User: The target is a GNAT family acetyltransferase from Rugamonas: MSVLELRPAGAEDQDFLLRVYASTRADEIALTGWDEAQAAAFVRMQFVAQQHHYRTHDEDADFAIVELDGEPVGRLYVARRPERIHVIDIAILPAWRGHGHATALLRQLLAEGERRALPVSIYVEIHNRAQRLYARLGFEEVCSAGLYRLMQWRPIGATPPATPAASAPQP

The starting design is a 68-residue minibinder: MKMTKEEIMEKLQEKAEKGANSEESREEFYRLLPLLLQEGDPESDLFIYEVLALYLKRDIKVNQKKKQ

Backbone model:
């Protein structure tokens, strides 16, 4: 039986994480007509900027490598806040997509949300087909801002708090 | 090469709006990005991410027009 595990991302994982990031941009880059050098330059710069941003904006977040039988296959970045579990980013390399790994990771977070009575939230790009998966798992749209949509899952049977609903997206 | 952060941002924005017009323009765009990254602040990181996204979007449109 394959084992899906999380471990903290370190400095030695940056080349792998760059490869994961590149895979999430591949379809868009294919539309440009860029050669390999141009594509690599773009991906590297955007990745470095994204990593700097996450580390400074969400410095206490859990930045994890997703492993399957000890093999790195993706990333899962989660900010565990007092009021919600926020998924910063989830991505699986193409070779392991379509096997239910992202669903399994999300279900583990939803189980955590149920145990802690906390909602789980994620920003998703408007054109990202993953929205169908999130909806099937019980996530609902809370709001949208530009090209992103904030989706949230709430624990079953939980009474909404007396406090105001979640505010506008937080990048 | 002693450009201010503000001058670098302005030039990057201008180049991104035009897309990949030439090899020289592309080389200058990618030469300037690391200079802004050196600032190390969240505003600069976000700007770099967004200006690259604009650059990508613009170049997609340019390439699609060439193929029509």

Where do they meet?

Reply: The binder's second and third helices cover a mostly helical site. Target Trp34, Phe42, Met45 and Ala49 form a hydrophobic stretch, bordered by polar Arg25, Glu28, His52 and His53. All structures and outcomes here are computed, so they are plausible estimates rather than measurements.

User: What does p.Pro42Ser/p.Asp45Gln/p.Leu46Lys do? In binder helix 3, Asp45 rests on target His52 and His53; the other two graze His53.

Reply: Predicted affinity is far lower. No reliable pose emerges, so contacts cannot explain why.

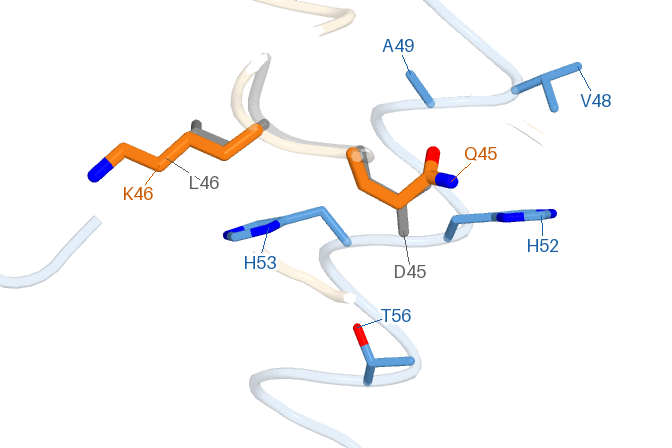
Replacements p.Asp45Gln/p.Leu46Lys overlaid on the earlier pose near target His52 and His53, with old side chains gray, new ones orange and target residues blue. These views use one predicted model apiece and draw its polar contacts as dashes; the text goes by what most predictions agree on, which may be fewer bonds.

User: And p.Tyr30Lys/p.Ile60Leu/p.Asn63His? Tyr30, in helix 2, covers target Ala41, Phe42 and Met45. Ile60 touches target Glu28 and Leu31, whose backbone hydrogen-bonds to binder Asn63.

Reply: It is predicted to bind far worse, without a dependable pose. Trading a ring for a charge beside hydrophobic residues may contribute.

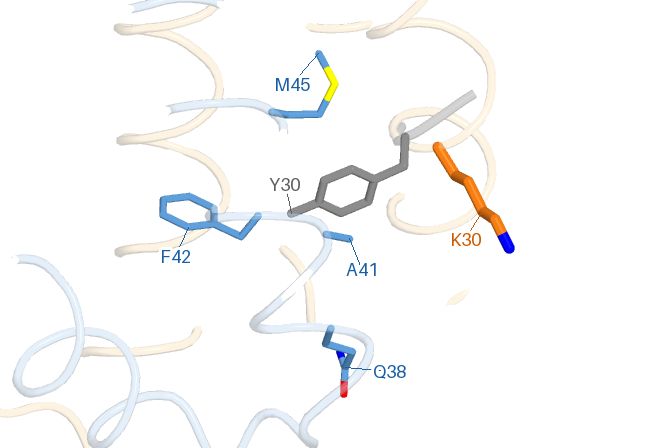
Replacement p.Tyr30Lys overlaid on the earlier pose near target Phe42 and Met45.

User: What about p.Leu37Met/p.Pro42Ser/p.Tyr49Val? Leu37 meets target Met45, Val48 and His52, while Tyr49 lies against target Gln46.

Reply: This step underperforms greatly in silico. Its placement is uncertain, leaving the cause open.

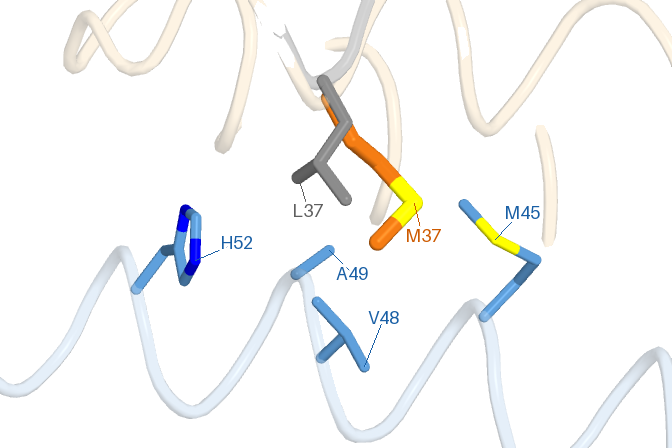
Replacement p.Leu37Met overlaid on the earlier pose near target Met45 and His52.

User: How does p.Arg26Met/p.Ile48Val/p.Tyr55Phe fare? Arg26 touches target Gln38, Ile48 target Met45 and Ala49, and Tyr55 target Trp34.

Reply: It is predicted to bind much more weakly. Met26 and Phe55 keep those partners, but Val48 loses target Met45 and Leu37 loses target His52. These small changes hardly explain the drop.

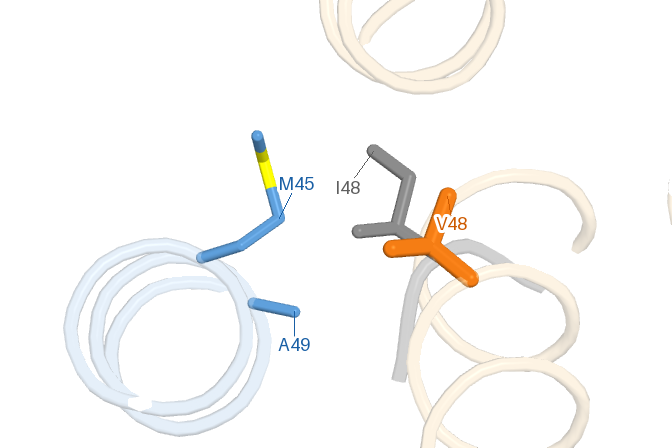
Replacement p.Ile48Val beside target Met45 and Ala49.

User: And p.Tyr30Gln/p.Tyr49Arg/p.Ala53Val? This changes the tyrosines on target Phe42 and Gln46, plus an alanine skimming Gln46.

Reply: Predicted affinity is much lower, with no trustworthy pose. Losing the ring at binder position 30 is again a possible cause.

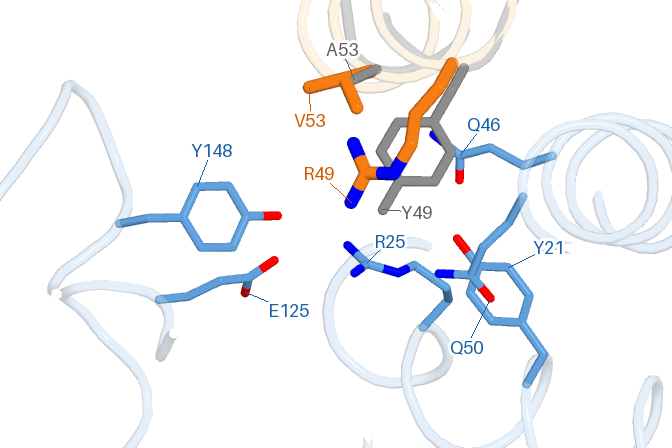
Replacements p.Tyr49Arg/p.Ala53Val overlaid on the earlier pose near target Arg25 and Gln46.

User: What of p.Arg26Lys/p.Tyr49Phe/p.Ile60Glu, at positions touching target Gln38, Gln46 and Glu28, respectively?

Reply: It is predicted to bind far worse and cannot be placed reliably. Binder Glu60 might repel target Glu28, though that replacement is not isolated.

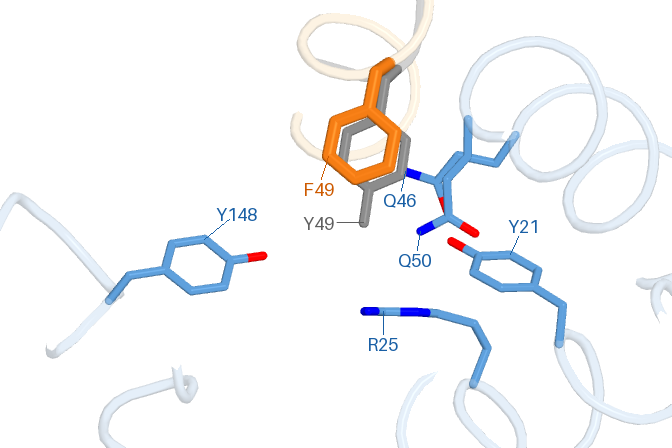
Replacement p.Tyr49Phe overlaid on the earlier pose near target Tyr21 and Gln46.

User: And p.Ile48Val/p.Leu52Gly/p.Asn63Tyr? Leu52 sits on target Phe42, Met45 and Gln46, sharing Met45 with binder Ile48. Asn63 contacts target Leu31 and Thr32.

Reply: This underperforms in silico. Gly52 scarcely reaches the target, while Val48 adds a backbone hydrogen bond to target Gln46. Tyr63 lies on target Thr32 and Gly33, and the bond to Leu31 passes to binder Gln64. Contacts lost along helix 2 may explain the decline.

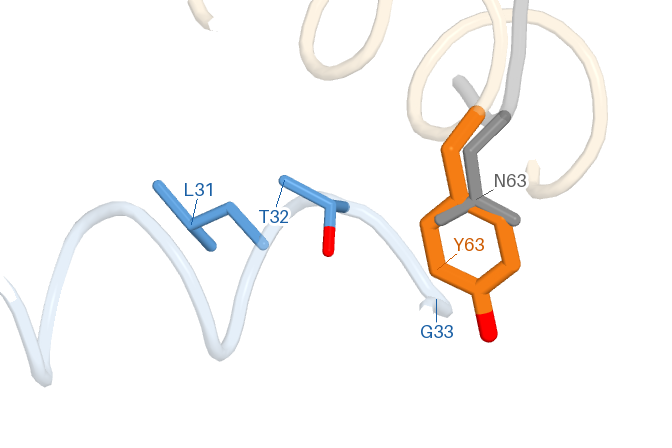
Replacement p.Asn63Tyr beside target Leu31, Thr32 and Gly33.

User: What about p.Arg26Glu/p.Asp45Glu/p.Asn63Tyr, where the old residues meet target Gln38, both histidines and Thr32?

Reply: It is predicted to bind far more weakly, with no clear pose to suggest why. The start remains the working design.

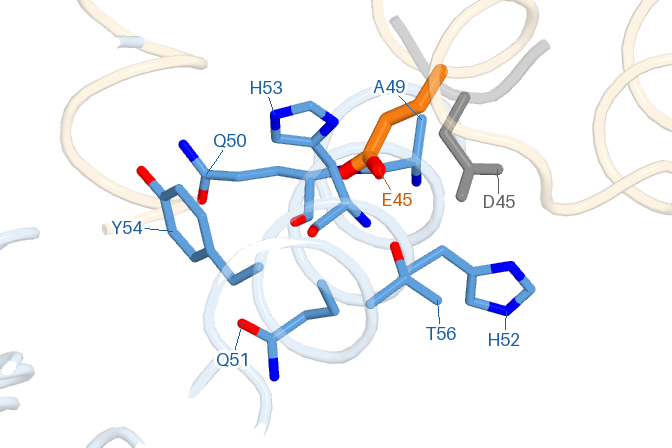
Replacement p.Asp45Glu overlaid on the earlier pose near target His52 and His53.

User: And p.Leu52Gly/p.Ala53Leu/p.Asp59Ser? Leu52 covers target Phe42, Met45 and Gln46, Ala53 grazes target Gln46, and Asp59 hydrogen-bonds to target Trp34.

Reply: This is predicted to bind better and becomes the working design. Gly52 makes little contact, Leu53 reaches target Arg25, and Ser59 touches target Trp34 without the bond. Binder Tyr49 now meets target Tyr21 and hydrogen-bonds to Arg25. Moving bulk from position 52 to 53 may let helix 3 settle better.

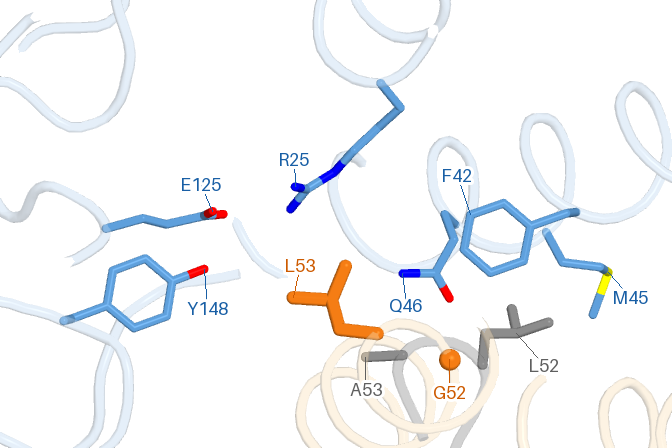
Replacements p.Leu52Gly/p.Ala53Leu beside target Arg25, Phe42 and Gln46.

User: From there, what does p.Pro42Leu/p.Leu56Lys/p.Lys57Val do? Leu56 nestles among target Glu28, Ile29, Trp34 and Phe42; the others make only glancing contact.

Reply: Predicted affinity is far lower. Lys56 forms a salt bridge with target Glu28 but leaves Trp34 and approaches positive Arg25, which loses its contacts with binder Tyr49 and Leu53. A charge probably suits this largely hydrophobic pocket poorly.

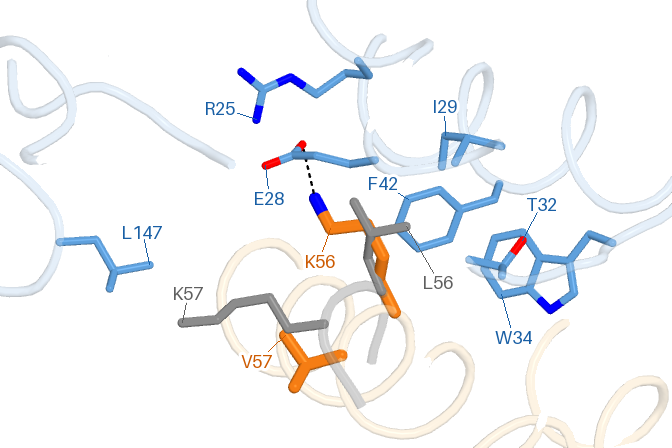
Replacements p.Leu56Lys/p.Lys57Val beside target Arg25, Glu28 and Trp34.

User: And p.Arg26Glu/p.Pro42Ser/p.Tyr49Pro? Arg26 touches target Gln38, Pro42 skims target His53, and Tyr49's target partners include Tyr21, Arg25 and Gln50.

Reply: It is predicted to bind much worse. The pose shifts: Glu26 and Ser42 lack steady partners, Pro49 meets target Ala49 and Gln170, and Tyr30 leaves target Ala41 and Phe42. Proline may distort helix 3.

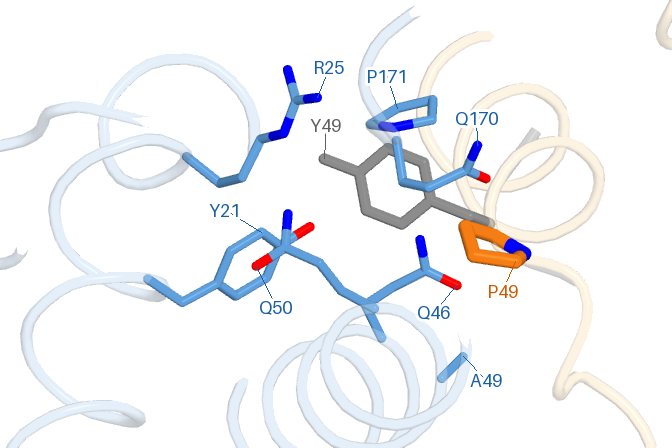
Replacement p.Tyr49Pro beside target Tyr21, Arg25 and Ala49.

User: How about p.Tyr30Phe/p.Lys57Met/p.Asn63Val? Tyr30 covers target Ala41 and Phe42, Lys57 brushes target Leu147, and Asn63 bonds to target Leu31.

Reply: Predicted affinity is about unchanged, so the working design stays. Phe30 contacts target Trp34, Gln38, Phe42 and Met45, Met57 meets target Glu28, and Val63 keeps only target Thr32. The ring at 30 may matter more than its hydroxyl.

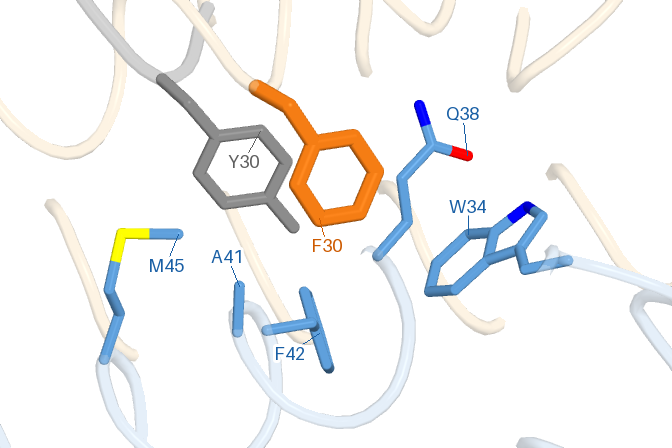
Replacement p.Tyr30Phe beside target Trp34, Phe42 and Met45.

User: And p.Pro34Glu/p.Pro42Ser/p.Ile48Val? Pro34 touches target Met45, Pro42 grazes target His53 and Thr56, and Ile48 meets target Ala49.

Reply: This step is predicted to bind more tightly, and all three replacements carry forward. Glu34 and Val48 keep those partners, while Ser42 hydrogen-bonds to target His53 and rests on Thr56. Binder Tyr49 gains a bond to target Tyr21. Removing helical prolines may ease the fit, but Ser42 and Val48 also occur in weaker variants, so context seems important.

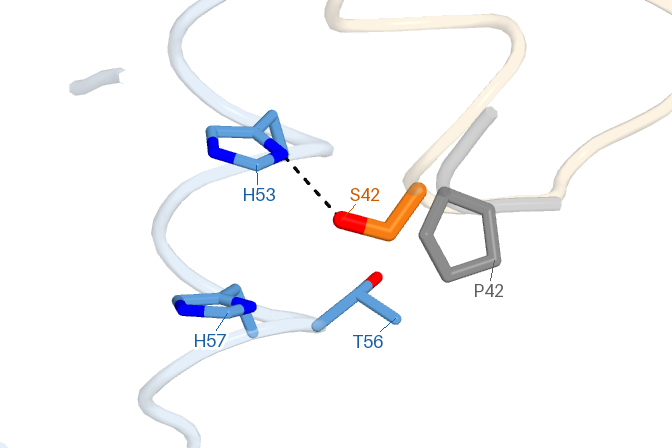
Replacement p.Pro42Ser beside target His53 and Thr56.

User: What does p.Asp45Gln/p.Leu46Lys/p.Tyr49Val do? Asp45 hydrogen-bonds to target His52, Leu46 touches target His53 and Gln170, and Tyr49 bonds to target Tyr21, Arg25 and Gln50.

Reply: It performs about equally in silico and is not kept. Those bonds disappear, though Gln45 and Lys46 retain their neighbours and Val49 touches target Ala49 and Gln50. A new salt bridge from binder Glu34 to target Arg44 may compensate.

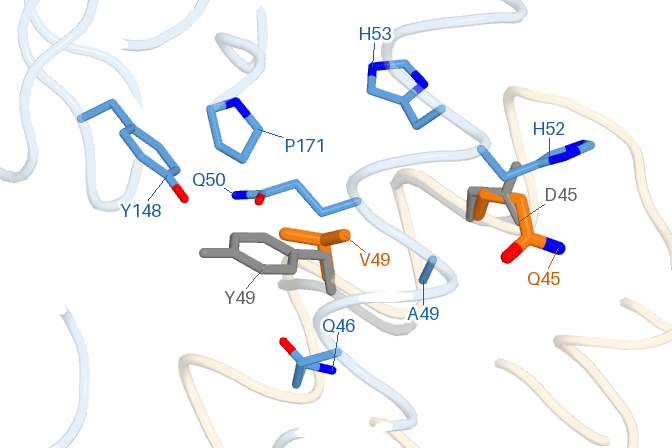
Replacements p.Asp45Gln/p.Tyr49Val beside target Gln50, His52 and His53.

User: And p.Leu33Asn/p.Leu46Lys/p.Lys65Arg? Leu33 lies on target Met45, Leu46 on target His53 and Gln170, and Lys65 has no regular partner.

Reply: It is predicted to bind similarly, leaving the working design in place. Asn33 still touches target Met45, Lys46 keeps target His53, and Arg65 stays free, suggesting tolerant positions here.

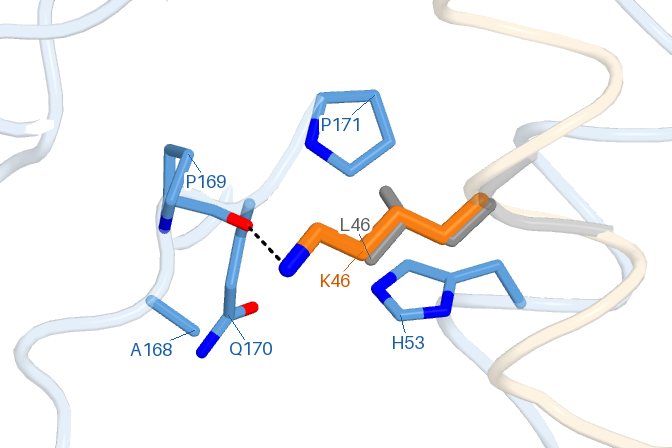
Replacement p.Leu46Lys beside target His53 and Gln170.

User: What about p.Asn21Val/p.Arg26Glu/p.Asp45Tyr? Loop residue Asn21 lacks steady contact, Arg26 touches target Gln38, and Asp45 meets target Ala49, His52 and His53.

Reply: Predicted affinity holds roughly level, and nothing is carried forward. Val21 stays free, Glu26 hydrogen-bonds to target Gln38, and Tyr45 lies across target His52, His53 and Thr56, perhaps offsetting the lost bond to His52.

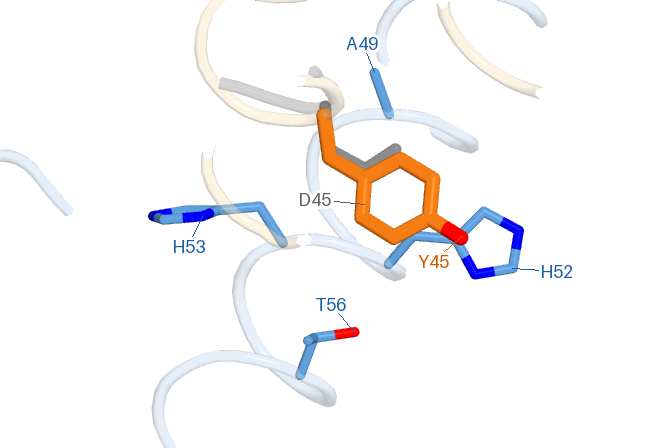
Replacement p.Asp45Tyr beside target His52, His53 and Thr56.

User: Which design is best overall?

Reply: The one combining p.Leu52Gly/p.Ala53Leu/p.Asp59Ser with p.Pro34Glu/p.Pro42Ser/p.Ile48Val: MKMTKEEIMEKLQEKAEKGANSEESREEFYRLLELLLQEGDSESDLFVYEVGLLYLKRSIKVNQKKKQ

It is predicted to bind far better than the start, with a confidently modelled interface.

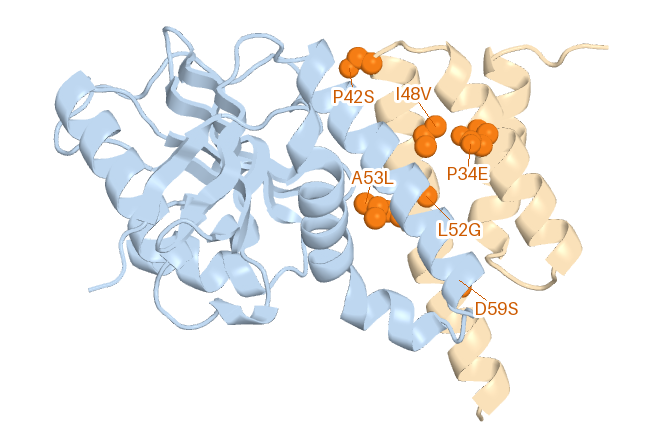
The final complex, target pale blue and binder pale orange, with side chains that differ from the start as orange spheres.

User: What does this target want from a binder?

Reply: Replacements come in groups, so individual preferences are inferences. The predictions favor an aromatic ring at binder position 30 over target Phe42 and Met45, and leucine at 56 against target Ile29, Trp34 and Phe42. Binder Tyr55 and Ile60 extend this hydrophobic cover.

They also favor glycine at 52 together with leucine at 53 and serine at 59, and Glu34 and Val48 together with a Ser42 that hydrogen-bonds to target His53. Binder Tyr49 bonds to target Tyr21, Arg25 and Gln50, yet appears replaceable in the final design, as do residues 26, 33, 45 and 46.

The likeliest things to avoid are lysine or glutamine at 30, proline at 49, lysine at 56 near target Arg25, and glutamate at 60 near target Glu28.